A leucine on one of the target's helices sits in the middle of this binding site, within reach of loops from both chains of an antibody. The target is a bacterial aminotransferase class I/class II domain-containing protein, or possibly one domain of it, and the binder is an antibody Fv. Every structure and every change in binding described here comes from computation, with nothing measured at the bench.

The target: MGVRTWPSATNFLLIGLGDRDAHEVRSRMKARGVGVRAFPDLPVAGSAIRLTLGPAVVNDRVLAVLEEVLA

The starting antibody: VH: QVQLQQSGAELAKPGASVNLSCKASGYTFTDYFMHWVKQRPGQGLEWIGYISPYDGFTSYNQQFKDKATLTADKSSSTAYMQLSRLTYEDSSVYYCARFRGYIPISENDVDVWGTGTTVTVSS VL: DVLMTQIPLSLPVSLGDQASISCRSSQNLLFLGLFDILEWYLQKPGQSPKLLIYKASNRASGVPDRFSGSGSGTDFTLKISRVEAEDLGVYYCFQSRPTSPTFGSGTKLEIK

Predicted structure:
Amino acid sequence: MGVRTWPSATNFLLIGLGDRDAHEVRSRMKARGVGVRAFPDLPVAGSAIRLTLGPAVVNDRVLAVLEEVLA
Amino acid sequence: QVQLQQSGAELAKPGASVNLSCKASGYTFTDYFMHWVKQRPGQGLEWIGYISPYDGFTSYNQQFKDKATLTADKSSSTAYMQLSRLTYEDSSVYYCARFRGYIPISENDVDVWGTGTTVTVSS
Amino acid sequence: DVLMTQIPLSLPVSLGDQASISCRSSQNLLFLGLFDILEWYLQKPGQSPKLLIYKASNRASGVPDRFSGSGSGTDFTLKISRVEAEDLGVYYCFQSRPTSPTFGSGTKLEIK
Repeated sequence: MGVRTWPSATNFLLIGLGDRDAHEVRSRMKARGVGVRAFPDLPVAGSAIRLTLGPAVVNDRVLAVLEEVLA
Repeated sequence: QVQLQQSGAELAKPGASVNLSCKASGYTFTDYFMHWVKQRPGQGLEWIGYISPYDGFTSYNQQFKDKATLTADKSSSTAYMQLSRLTYEDSSVYYCARFRGYIPISENDVDVWGTGTTVTVSS
Repeated sequence: DVLMTQIPLSLPVSLGDQASISCRSSQNLLFLGLFDILEWYLQKPGQSPKLLIYKASNRASGVPDRFSGSGSGTDFTLKISRVEAEDLGVYYCFQSRPTSPTFGSGTKLEIK
């Protein structure tokens, strides 16, 4: 799996993907009905996706889809 | 302050159905899944399923898929579980519970359990 | 389904003893490589279950520091450093994967 997270003062979560392609991860998540924003090469985080935080029911579903995509 | 109030004890005959309720207060009902858990007398806990009051999405333990039906009413902040085609094996205490999310959305993101509803299936 | 095996099923202790409860999962619970989706609950007689430990090792609010959780992946342990009378009841591990959450079989902690 090998993902990382960074703290945020806003209502989003930035998730580092290691050596996985952010655009590919976003595409696979979109195929499962979940939208996130992809950043292929951030200064510190590298390949990353950003999810906007919402109700716990939404956040937990997004993370479950991410686990599926990264398996 | 966060509370889950469950409906009272049910006595039913084999083959009947019952409806159990779980009224939430002290938090935004649509923000969290509502889980249901079975416990037979002197036995362990069995996860039944959950419902998202946000959009009505449900997920069930395969063993309960043909036994339990979960619904939620946003306007009354109440989750419901119908148990159908009751057998003696359905005699149990049934809990509703709001579990923590993976990502806390407030500092007070904690588990909350109802007090349980006893269902007794008897001739 | 994810099988959760607890050992022992019954654990008689004297007050002040250490207690140790094991939980094994049939699947790896390290979610996203970040945290284990493993919880510990205590159910005291006549009460609803209460959360003790979340994400394998984090004590829930109000839980005394004599309770500690450890382990990762498939093998987890709950320890009580000095058992008190209020610790009696049944302890459950719980894996909280969204698609198939499951409870362990339970461990009854009782005084001898």

Antibody residues carry HC or LC, for heavy or light chain, and are numbered sequentially along each chain. Residues without a chain label belong to the target, whose central leucine is Leu63. Each mutant is built on, and compared with, the best design so far: the template.

The first swap is LC Leu32 to Asn, in CDR-L1, where the leucine lies against Leu63, Leu66 and Glu67 of the target helix. The result is a large predicted loss. The model can no longer place the antibody with confidence, so there are no new contacts to read. A small polar amide is probably a poor partner for a pair of leucines.

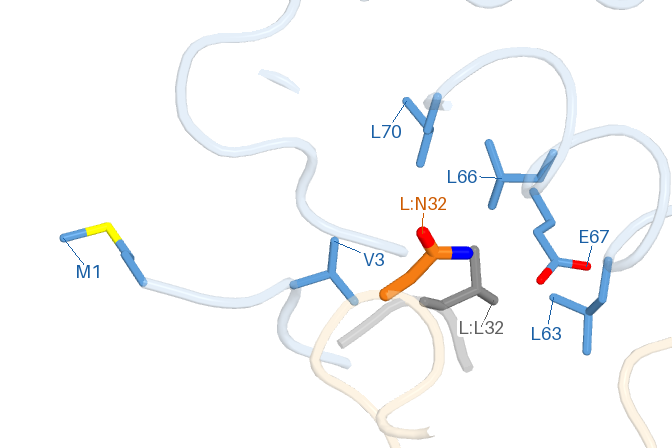
LC Leu32 to Asn near target Leu63, Leu66 and Glu67, with the old side chain gray, the new one orange and target residues blue. Throughout, dashed lines are the polar contacts of just the one model drawn; a bond that most other predictions lack is treated as absent in the text.

In CDR-H1, HC Tyr32 to Trp enlarges a ring that rests on target Ala56. The swap is predicted to be neutral, and the template keeps its tyrosine. Tryptophan meets the same alanine and nothing new, so its extra surface seems to go unused.

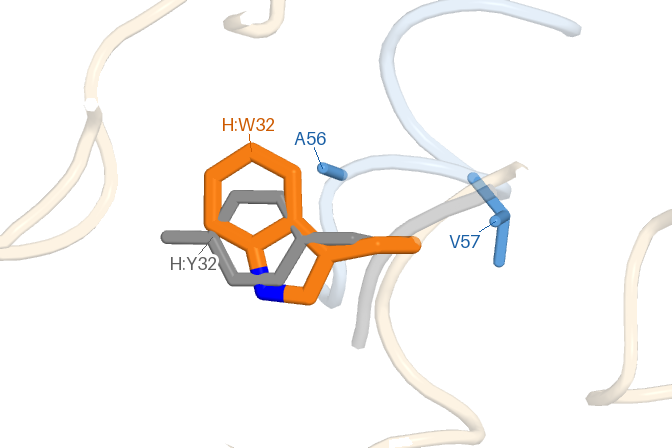
HC Tyr32 to Trp beside target Ala56 and Val57.

The next mutant combines HC Thr30 to Asn, HC Asp31 to Glu and HC Ser52 to Ala. The threonine grazes Pro55 and Val57, and the serine grazes Val57. The aspartate sits against Pro55, with its backbone hydrogen-bonded to that of Ala56 and Val57. Predicted affinity is lower. Glutamate preserves those bonds and HC Phe33 gains Asp60 and Arg61, but HC Tyr54 loses Val58 and HC Ile105 loses Ala56. This suggests a shift in how the antibody sits, which cannot be assigned to any one swap.

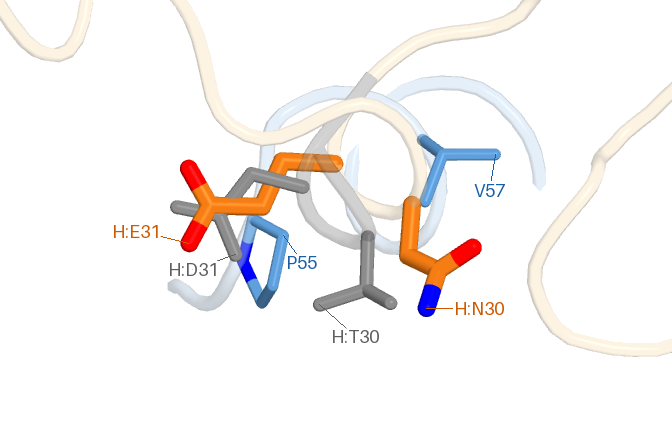
HC Asp31 to Glu and HC Thr30 to Asn near target Pro55 and Val57.

In CDR-H3, HC Ile105 to Arg replaces a branched hydrocarbon that touches Ala56. This mutant is more likely to bind, by the model, and becomes the template. The arginine lies along Leu53 and hydrogen-bonds to the backbone of Gly54. Its two-part chemistry probably suits this target loop, offering a greasy stem for the leucine and a polar tip for the backbone.

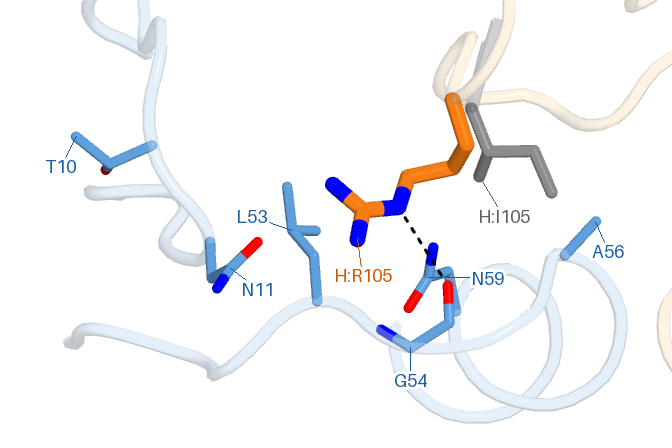
HC Ile105 to Arg among target Asn11, Leu53, Gly54 and Ala56.

HC Asp31 to Ile comes paired with HC Phe57 to Glu, in CDR-H2. In the template, the aspartate meets the stretch from Pro55 to Val57, and the phenylalanine leans on Arg61. The pair is inferior by the score and is dropped. Isoleucine retains the backbone bonds, while glutamate finds no lasting partner despite the target arginine nearby. LC Leu32 also loses Leu63, and LC Pro98 moves from Ala64 to Asp60. Either swap could be behind the loss.

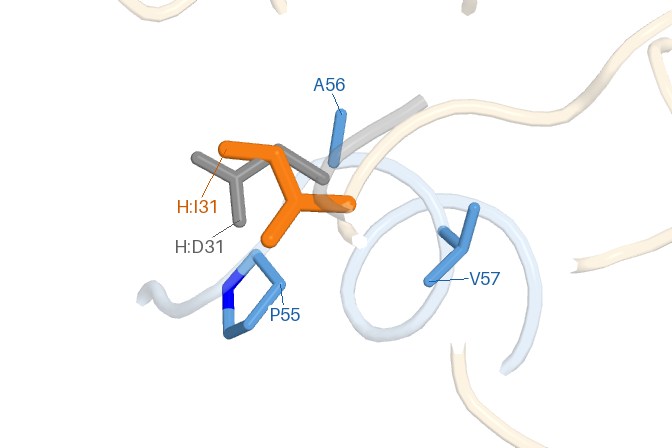
HC Asp31 to Ile against target Pro55, Ala56 and Val57.

Another mutant joins HC Phe57 to Tyr with two CDR-L3 swaps, LC Arg97 to Lys and LC Thr99 to Arg. Beforehand, the phenylalanine touches Arg61, LC Arg97 forms a salt bridge with Glu67, and the threonine has no stable contact. Together they bring a predicted gain, and all three enter the template. The tyrosine lets go of Arg61 and the lysine only brushes Glu67, but LC Arg99 forms a salt bridge with Glu68. That new charge pair may outweigh what is given up, though it is never tested alone.

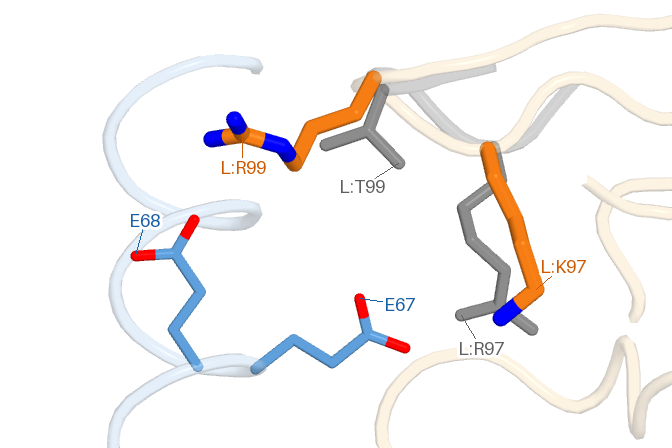
LC Arg97 to Lys and LC Thr99 to Arg facing target Glu67 and Glu68.

Two aromatic rings change in HC Phe33 to Leu with HC Tyr102 to Lys. The phenylalanine covers Val57, while the tyrosine lies across Asp60 and Leu63 and hydrogen-bonds to Asp60 through its backbone. Predicted affinity is far lower. Leucine still reaches Val57, and lysine keeps Leu63 and the backbone bond, but the packing against Asp60 disappears. HC Ile103 loses Leu13, and LC Leu32 loses Leu63 and Glu67, so the pair appears to loosen the center of the interface.

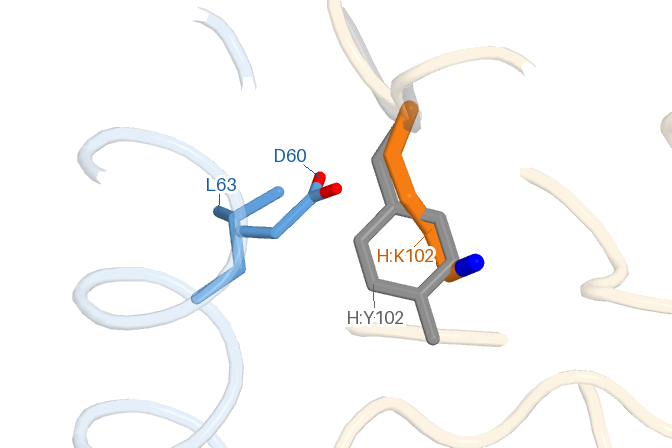
HC Tyr102 to Lys over target Asp60 and Leu63.

HC Ile103 to Tyr alters a CDR-H3 side chain nestled among Leu13, Leu53 and Leu63. It is predicted to be deleterious. Tyrosine reaches the same leucines and adds a backbone hydrogen bond with Asn59, yet HC Arg105 comes away from Leu53. The bigger ring may crowd its neighbor, at a cost the added bond does not repay.

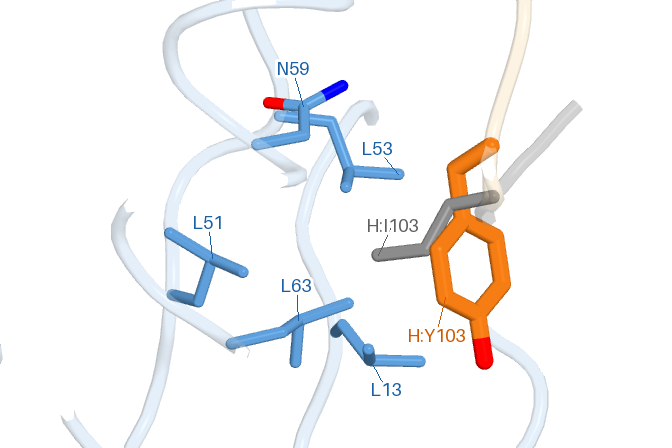
HC Ile103 to Tyr among target Leu13, Leu53, Asn59 and Leu63.

HC Thr30 to Ser removes a methyl group from a residue that only skims Val57. Predicted affinity is essentially unchanged, and the threonine stays. Serine makes the same glancing contact, suggesting that the methyl contributes little at this edge of the site.

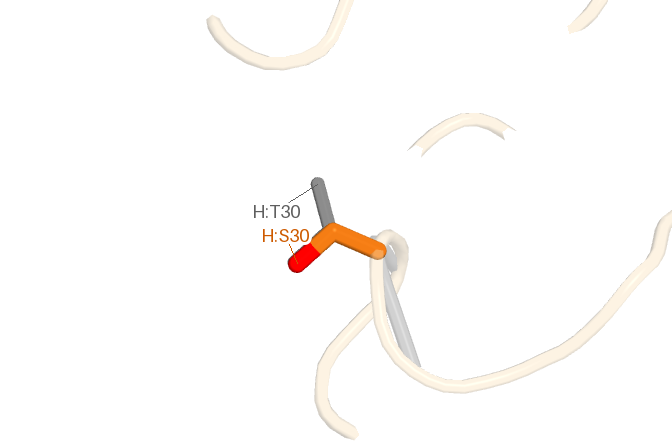
HC Thr30 to Ser, with no target residue close enough to be drawn.

HC Tyr102 to Phe takes the hydroxyl off the ring that spans Asp60 and Leu63. By the model, this mutant is much less likely to bind. Phenylalanine keeps both partners and the backbone bond, and the only contact lost is between LC Leu34 and target Thr5. The hydroxyl seems to matter, but the contacts do not explain so large an effect.

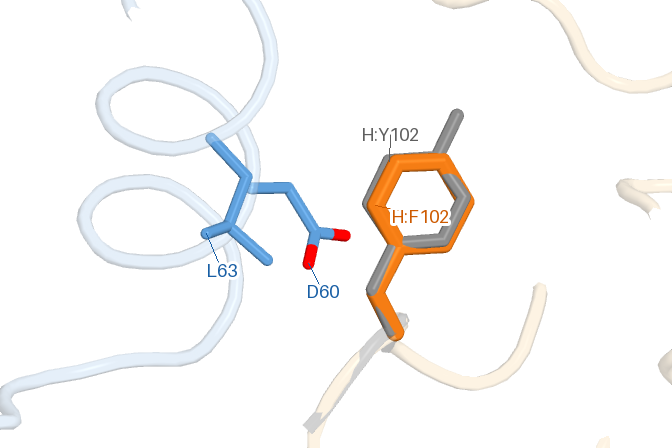
HC Tyr102 to Phe next to target Asp60 and Leu63.

Next is HC Arg105 to Trp. In the current template, this arginine lies on Leu53 and hydrogen-bonds to Asn11. The swap gives a predicted loss. Tryptophan holds on to Leu53 without the hydrogen bond, while HC Tyr54 loses Val58 and HC Ile103 loses Leu13. With both isoleucine and tryptophan trailing arginine, the position probably rewards a flexible side chain with a polar end more than hydrophobic bulk.

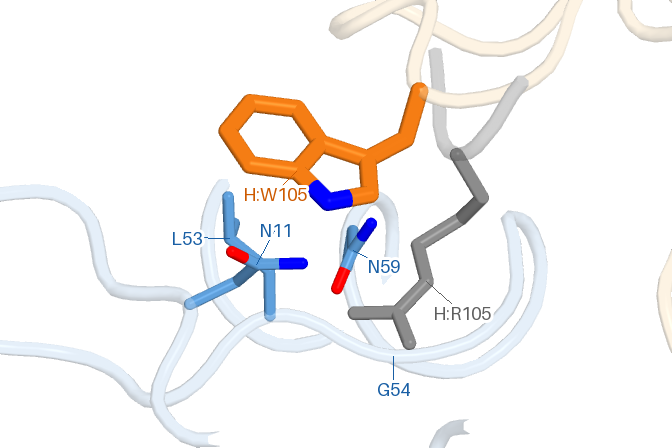
HC Arg105 to Trp near target Asn11, Leu53, Gly54 and Asn59.

LC Phe31 to Asn and LC Pro98 to His both face the target helix, where the phenylalanine contacts Leu63 and Glu67 and the proline rests on Ala64. The mutant is far inferior by the score, and the model finds no reliable way to seat it. Putting polar groups in place of two nonpolar contacts plausibly undoes the fit, although their shares cannot be separated.

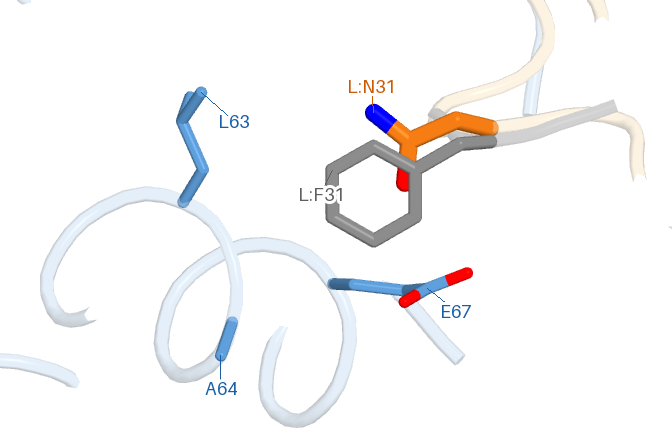
LC Phe31 to Asn beside target Leu63, Ala64 and Glu67.

A triple mutant carries HC Phe33 to Asp, HC Val110 to Leu and LC Phe31 to Leu. The HC ring sits on Val57, the LC ring sits on Leu63 and Glu67, and HC Val110 has no consistent target partner. The combination is predicted to be strongly deleterious. Aspartate hardly reaches Val57, LC Leu31 keeps only Glu67, and HC Leu110 remains unengaged. HC Ile103 also loses Leu13. Thinner hydrophobic cover over Val57 and Leu63 is a likely cause, with no single swap isolated.

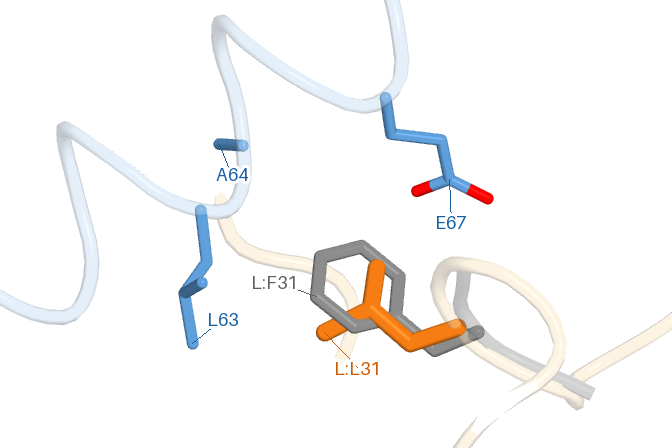
LC Phe31 to Leu alongside target Leu63, Ala64 and Glu67.

HC Phe33 to Ser with HC Tyr102 to Asp revisits the ring on Val57 and the ring on Asp60 and Leu63. A large predicted loss follows, and the arrangement of the complex becomes too uncertain to interpret. Both swaps remove packing surface, and the new aspartate may also be repelled by target Asp60.

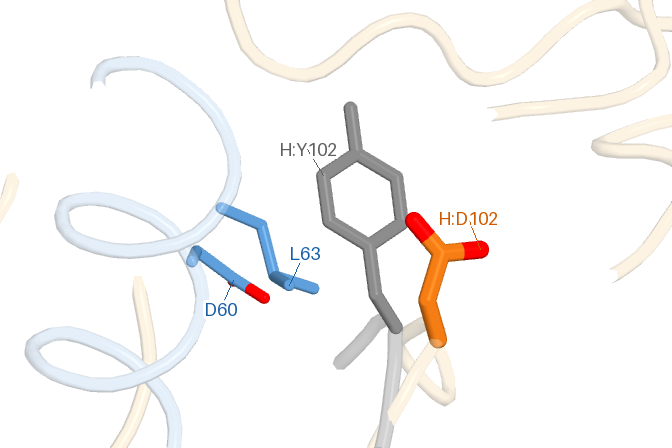
HC Tyr102 to Asp near target Asp60 and Leu63.

HC Tyr57 to Asp and LC Asp36 to Asn change residues in CDR-H2 and CDR-L1 that have no persistent contact with the target. Predicted affinity is higher, and both swaps join the template. Neither new side chain engages the target steadily, but LC Leu32 gains a backbone hydrogen bond with Glu67. The benefit may be indirect, perhaps through the shape of CDR-L1 or less negative charge near an acidic helix, and neither swap can be credited alone.

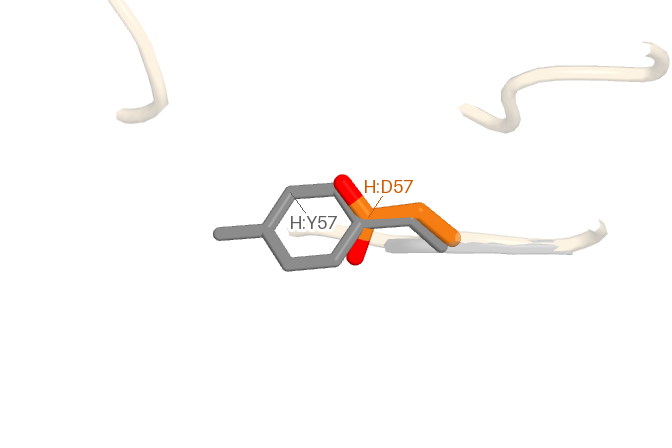
HC Tyr57 to Asp, with no target residue near enough to appear.

That mutant is the best design overall. It differs from the start by HC Phe57 to Asp, HC Ile105 to Arg, LC Asp36 to Asn, LC Arg97 to Lys and LC Thr99 to Arg. It is far superior to the starting antibody by the score, though its predicted interface is only moderately confident.

The final antibody: VH: QVQLQQSGAELAKPGASVNLSCKASGYTFTDYFMHWVKQRPGQGLEWIGYISPYDGDTSYNQQFKDKATLTADKSSSTAYMQLSRLTYEDSSVYYCARFRGYIPRSENDVDVWGTGTTVTVSS VL: DVLMTQIPLSLPVSLGDQASISCRSSQNLLFLGLFNILEWYLQKPGQSPKLLIYKASNRASGVPDRFSGSGSGTDFTLKISRVEAEDLGVYYCFQSKPRSPTFGSGTKLEIK

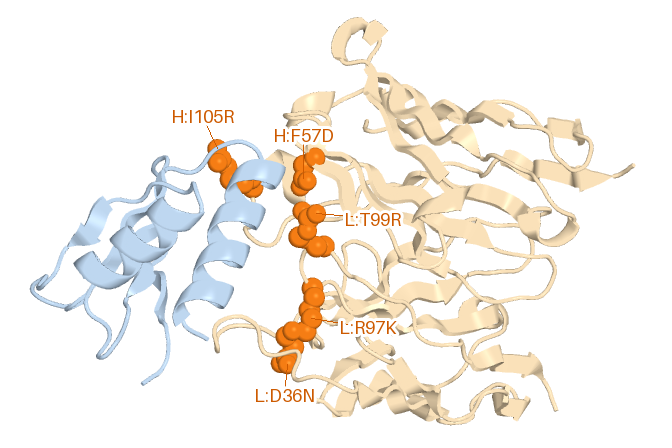
The whole final complex, with the target pale blue, the binder pale orange and side chains that differ from the start as orange spheres.

Against this target, the predictions favor close hydrophobic cover around Leu63. That means phenylalanine at LC 31 and leucine at LC 32 along the helix, isoleucine at HC 103 among the target's leucines, and tyrosine at HC 102, where even phenylalanine falls far short. Around Pro55 to Val58, the favored designs keep aromatic rings at HC 32, HC 33 and HC 54, along with the backbone bonds of HC Asp31. The evidence there is softer, since HC 31 and HC 33 change only alongside other swaps and HC 54 is never varied.

Around that core, the model prefers arginine at HC 105, which can both lie on Leu53 and donate a hydrogen bond. Arginine at LC 99, asparagine at LC 36 and aspartate at HC 57 are supported only as parts of combinations, while HC 30 and HC 32 tolerate conservative swaps without benefit. The predictions argue against small polar or charged side chains in place of the core's hydrophobic ones, and against bulky rings at HC 103 or HC 105.